Engineer: What surface does this minibinder cover on the CdiI immunity protein domain-containing protein from Chryseobacterium?

The target sequence is MSFEKDFPRLVQFFGAYFPDADFEDLTDEEIVSEYVSKHKKYDNYQKIIQLIKDIEKLINNIDYYWEEVGDEANRYFENSQDALKWLNMIKKELEK

The starting binder is QRYRRRSGEDQGKYSRQHFEYQSYFIRKGLLKPDDKAANELYRKIFSAYVEKGPKEEINDLIEEAKNLKGLNPELRKIFLDVLEKLKKQ

This is the structural model for those sequences.
Amino acid sequence: MSFEKDFPRLVQFFGAYFPDADFEDLTDEEIVSEYVSKHKKYDNYQKIIQLIKDIEKLINNIDYYWEEVGDEANRYFENSQDALKWLNMIKKELEK
Amino acid sequence: QRYRRRSGEDQGKYSRQHFEYQSYFIRKGLLKPDDKAANELYRKIFSAYVEKGPKEEINDLIEEAKNLKGLNPELRKIFLDVLEKLKKQ
């Protein structure tokens, strides 16, 4: 089962915006808020809508993918429930 | 930060690329770890590279890369070369 084949847009999203850097001061909520602000600025609402749909599909299958989610976003999750809470936070920020 | 970075190897494809490029720029003295403006610009460019951005975003990043004071000249050239290639896609 390939996470990248099943969720290619999410792999790009996680890798583009969540790499941890020593100089980065943003919380994960702030990262998503900046993503939303950027796509609203450039009138790119379709990307936000598609990303929300992808996250909903991932949440329904989180038991299969939660380790890959952590790998792609460079985040530690103890279990699938932990990753689910993180994804729900992301979805909530995207929907603002 | 509630969800800490995973300690260890085998990060995702793009997280690994981010680390490799960032580490290279820091090691060569092109990017200082404490230069928040330069690091923020790098992050925006890396994000546009990975998740293709609209042409207007790429044009704005080109102007930012041209005008950011104190940016290492070699790094500025690298940023502009990447952005111009993205613009042509």

Analyst: It covers the target's helical stretch from V11 to Y17, the loop carrying P19 and F23, a helix bearing E34, K38 and Y42, and the region from D71 to W86. Structures and outcomes alike come from computation, with no laboratory measurement behind them. Each design is compared with the reference, the best binder so far.

Engineer: What does E51Y do in the binder's second helix?

Analyst: Predicted affinity falls. Glutamate hydrogen-bonds to target Y17 and Y35. Tyrosine touches more surface, adding target Q12, F13 and A16, but loses the Y17 bond. Removing a negative charge beside target K47 may also cost something.

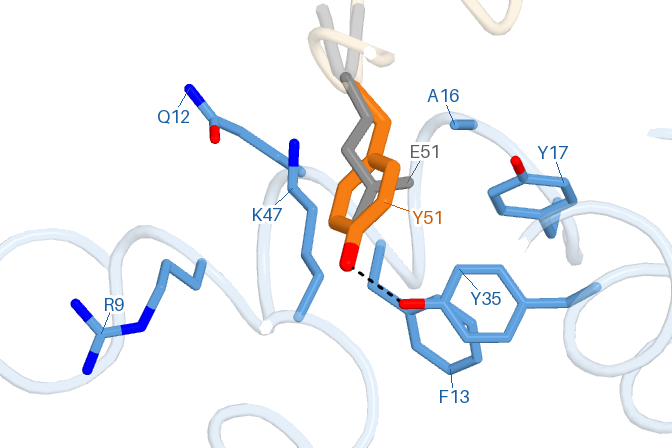
E51Y near target Y17, Y35 and K47, with the old side chain gray, the new one orange and target residues blue. Throughout, dashed lines are the polar contacts of just the one model drawn; a bond that most other predictions lack is treated as absent in the text.

Engineer: And Y3N+H18Y?

Analyst: The predicted effect is neutral, so the reference stays. In the opening loop, asparagine gives up the ring's packing against target R75 and W86 but hydrogen-bonds to D82 and the Y76 backbone. In the first helix, Y18 keeps target P19 and adds D20. Gains and losses may cancel.

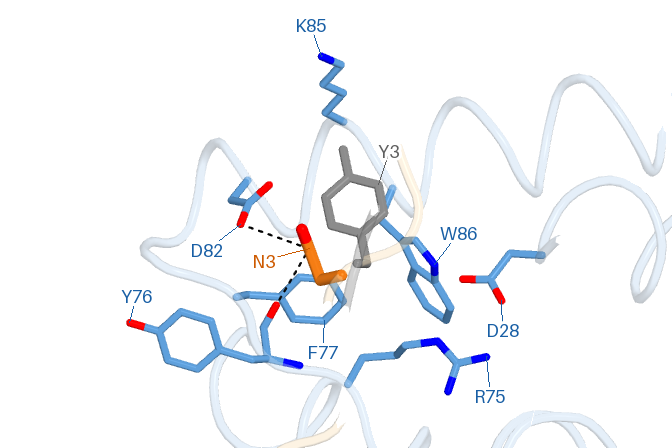
Y3N beside target Y76, F77, D82 and W86.

Engineer: What about S47Q in the second helix?

Analyst: Predicted affinity rises, and this becomes the reference. Glutamine still lies against target A16 and Y17, and binder F46 now meets A16 too. A closer fit there may outweigh the lost hydrogen bonds, from serine to the target's A16 backbone and from binder E51 to target Y35.

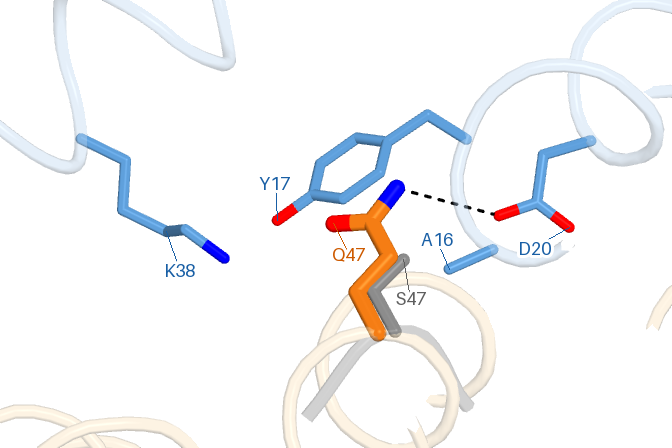
S47Q beside target A16 and Y17.

Engineer: How does Q11V+F46I fare?

Analyst: The predicted effect is negative. Loop residue Q11 only grazes target D71 and N74, while valine rests against N74. Isoleucine loses phenylalanine's contact with target A16, a plausible cost, though neither mutation is isolated.

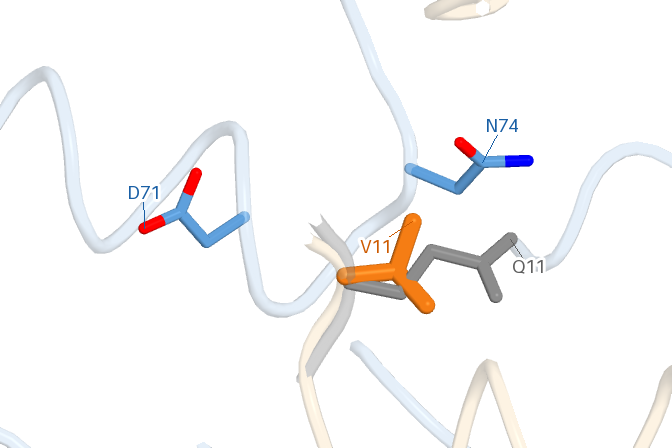
Q11V near target D71 and N74.

Engineer: And G12R+F46Q?

Analyst: Predicted affinity falls. The backbone hydrogen bond from loop residue G12 to target D71 disappears, as does position 46's contact with target A16, and the binder shifts. Glycine may allow a backbone shape that arginine disfavors, but either mutation could be responsible.

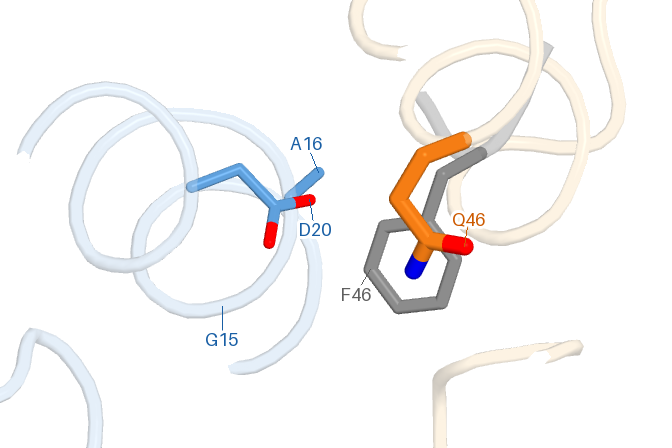
F46Q near target G15, A16 and D20.

Engineer: What happens with R5M+S15F?

Analyst: Its predicted effect is negative. Loop position 5 has no stable contact before or after. In the first helix, phenylalanine loses serine's hydrogen bond to the target's E72 backbone. The binder moves, pulling its Y14 off target V11 and Q12, perhaps because the new ring lacks room.

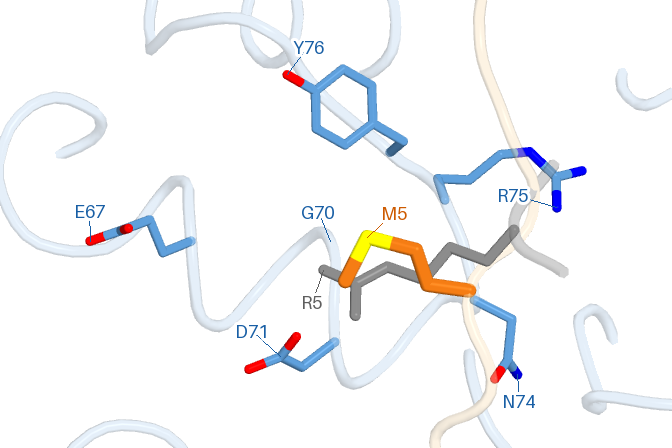
R5M near target D71, N74 and R75.

Engineer: What about P33K+N39H?

Analyst: The predicted effect is positive, and both mutations join S47Q in the reference. Neither old residue holds a steady contact, whereas K33 in a loop and H39 in the second helix both lie against target F23. Lysine's hydrocarbon stem and histidine's ring plausibly help cover that aromatic group, though their contributions can't be separated.

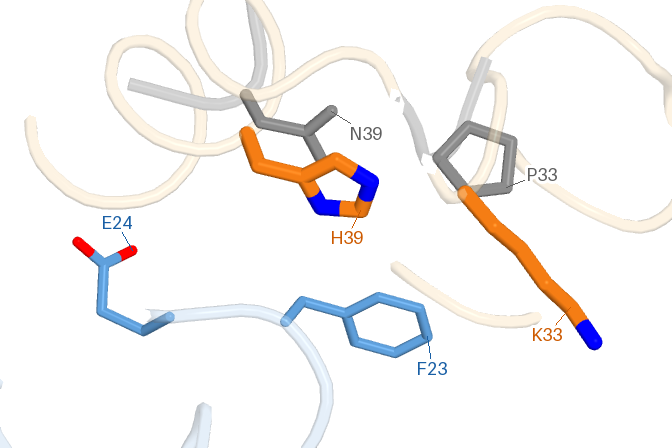
P33K+N39H beside target F23 and E24.

Engineer: And E9T in the opening loop?

Analyst: Predicted affinity is about unchanged, and the mutation isn't kept. Glutamate has no lasting contact; threonine brushes target N74, which binder D10 now also touches. These contacts appear to add little.

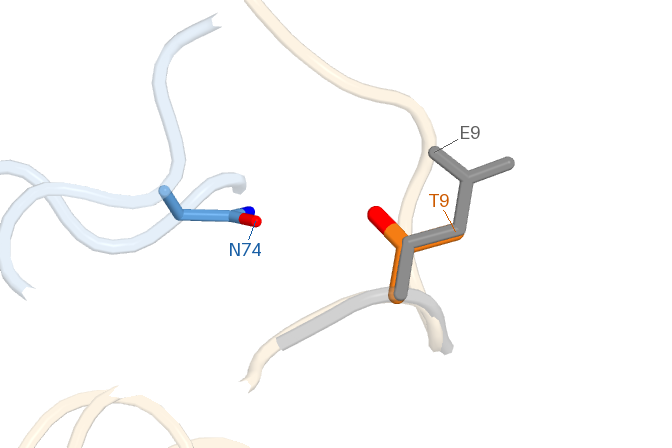
E9T near target N74.

Engineer: What does R4W+Q47A do?

Analyst: It lowers predicted affinity. In the loop, tryptophan trades arginine's salt bridge with target D28 for packing and a backbone bond with Y76. Alanine still touches target A16 and Y17 but lacks the A16 backbone bond that glutamine makes in the current reference. Either polar loss could matter.

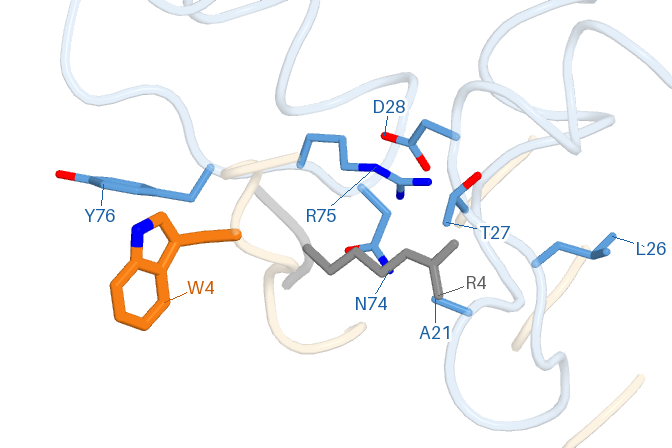
R4W near target D28, R75 and Y76.

Engineer: And K44L in the second helix?

Analyst: The predicted effect is negative. Neither side chain steadily touches the target, so direct contacts don't explain it. Elsewhere, binder I26 and K33 leave target F23, and binder K36 loses its salt bridge with target D25, suggesting an indirect effect.

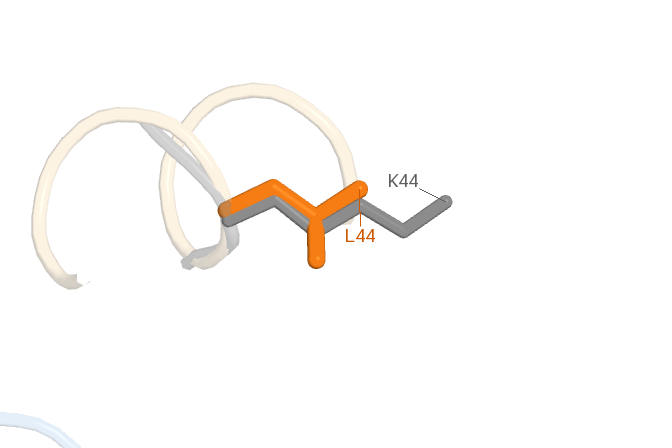
K44L, with no target residue close enough to draw.

Engineer: How about Y14Q in the first helix?

Analyst: Predicted affinity falls sharply. Tyrosine spans target V11, Q12 and G15, while glutamine reaches only G15. Binder K13 also loses its links to target E4 and E72. The broad ring seems to anchor this end of the helix.

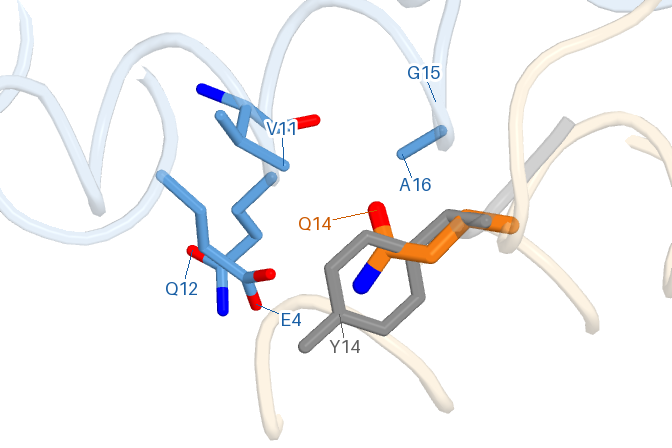
Y14Q beside target V11, Q12 and G15.

Engineer: What comes of H18F+V50D?

Analyst: The predicted effect is strongly negative. Phenylalanine preserves histidine's contact with target P19. In the second helix, aspartate keeps target Q12 but loses valine's packing on A16. Putting a charge against that nonpolar spot is probably costly, although V50D isn't tested alone.

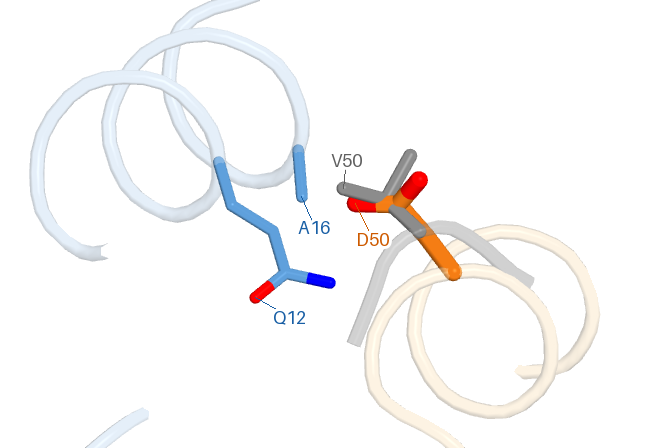
V50D beside target Q12 and A16.

Engineer: And Q22R+E57W?

Analyst: Predicted affinity drops. First-helix position 22 touches target F23 either way. In the third helix, tryptophan stays against target K38 and Y42 but cannot replace glutamate's salt bridge with K38, which may account for part of the pair's effect.

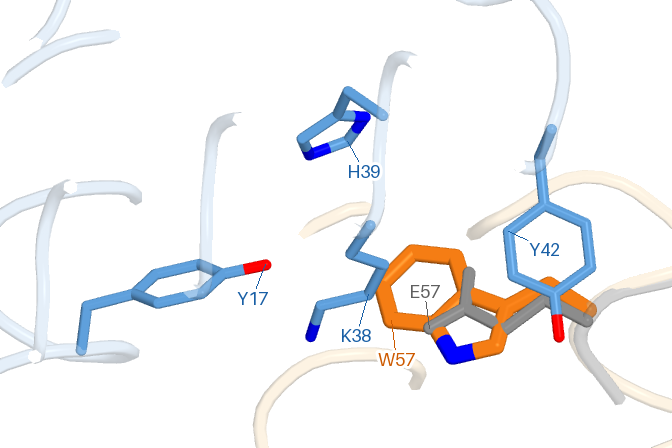
E57W beside target K38 and Y42.

Engineer: What does S15Y do?

Analyst: It brings a large fall in predicted affinity. Serine sits lightly among target G15, P19, E72 and N74. Tyrosine reaches target P19 and the D20 backbone, but the binder shifts, breaking its G12 and K13 links to target D71, E4 and E72. The ring appears too bulky for the original arrangement.

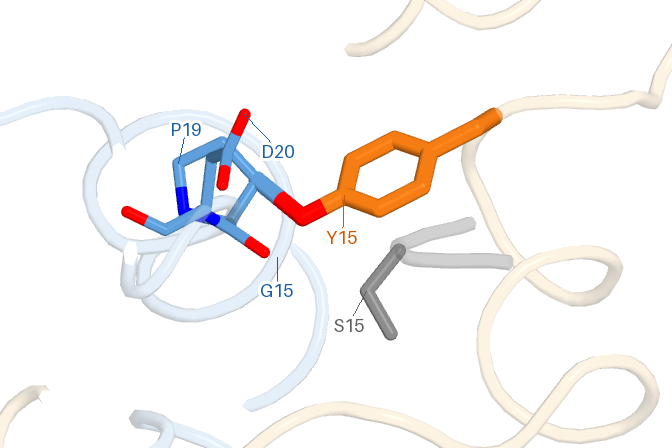
S15Y near target G15, P19 and D20, with the old binder laid onto the new pose.

Engineer: How does K13Y+H39F compare?

Analyst: The predicted effect is negative. Tyrosine keeps the backbone bond to target E72 but forfeits lysine's salt bridge with E4. Phenylalanine, like histidine, meets target F23, yet binder I26 and K33 lose it. Either site could contribute.

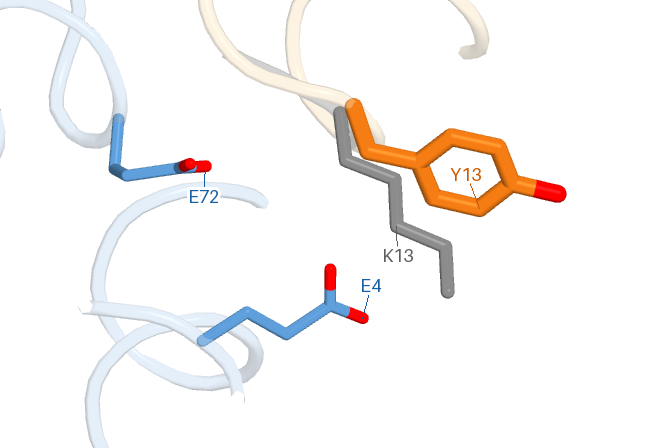
K13Y near target E4 and E72.

Engineer: And S15H?

Analyst: Predicted affinity falls. Histidine makes far more contact than serine, including hydrogen bonds to the target backbone at F14, F18 and E72. However, binder K13 and V50 lose backbone bonds to target E72 and Q12, respectively. Accommodating a ring here may cost more than its contacts return.

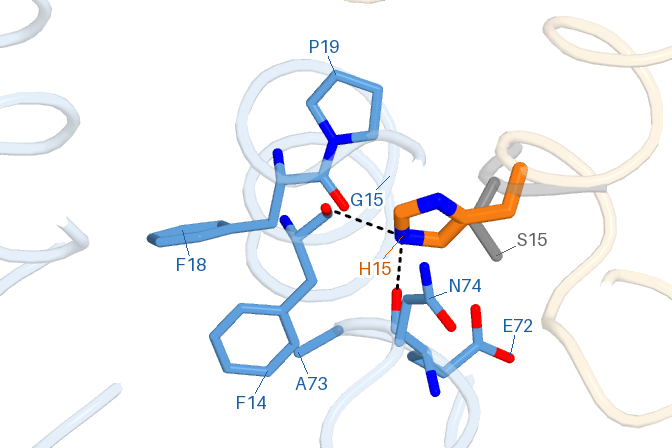
S15H among target F14, G15, F18 and E72.

Engineer: What about K13R+Q47R?

Analyst: The pair has a negative predicted effect. R13 retains the salt bridge with target E4 but loses the backbone bond to E72. R47 keeps glutamine's contacts and adds a salt bridge with target E34, while binder V50 loses its bond to target Q12. The added charge pair may not repay those losses.

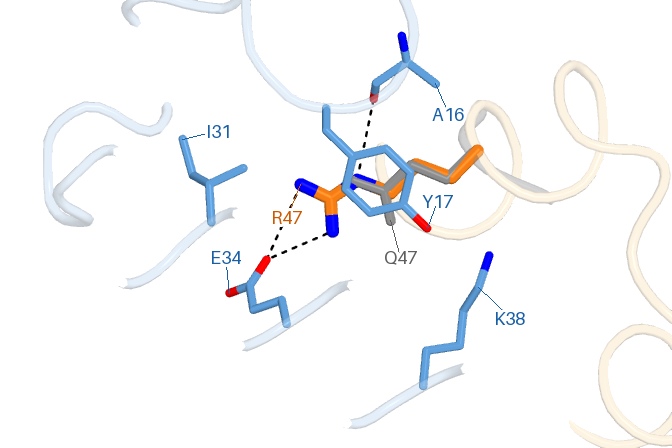
Q47R near target A16, Y17 and E34.

Engineer: Which design comes out best overall?

Analyst: S47Q+P33K+N39H, with predicted affinity far above the start and a confidently modelled interface. Its sequence is QRYRRRSGEDQGKYSRQHFEYQSYFIRKGLLKKDDKAAHELYRKIFQAYVEKGPKEEINDLIEEAKNLKGLNPELRKIFLDVLEKLKKQ

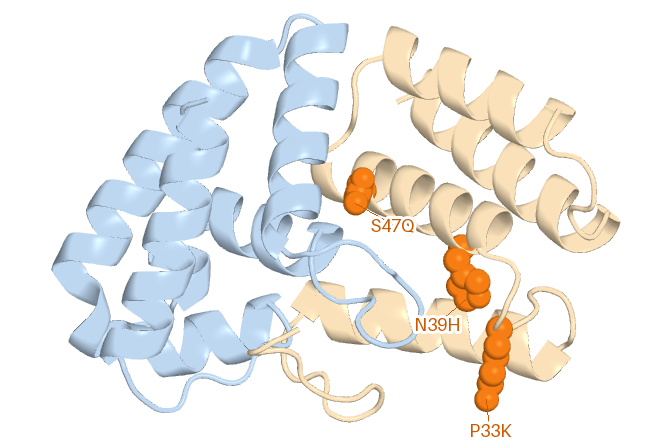
The final complex, with the target pale blue, the binder pale orange and the side chains from S47Q+P33K+N39H as orange spheres.

Engineer: So what does this target want from a binder?

Analyst: The predictions favor an aromatic ring at binder position 14 across target V11, Q12 and G15, with nonpolar F46 and V50 plus glutamine at 47 around target A16. They favor surrounding target F23, here with binder Q22, I26, K33 and H39, and the best design covers target Y42 with binder P54 and the third helix.

They also favor complementary charges: binder R4 and K13 facing target D28 and E4, and binder E51 and E57 near target K38, with E51 hydrogen-bonding to target Y17. Binder G12 supplies a backbone bond to target D71, and position 15 does best as a small serine. Single mutations support the preferences at 14, 15, 47 and 51; the rest are inferred from pairs or contacts.

The predictions argue against rings at binder position 15, losing the ring at 14, a negative charge at 50, and trading charged contacts for aromatic bulk. Even K44, with no steady target contact, is favored over leucine.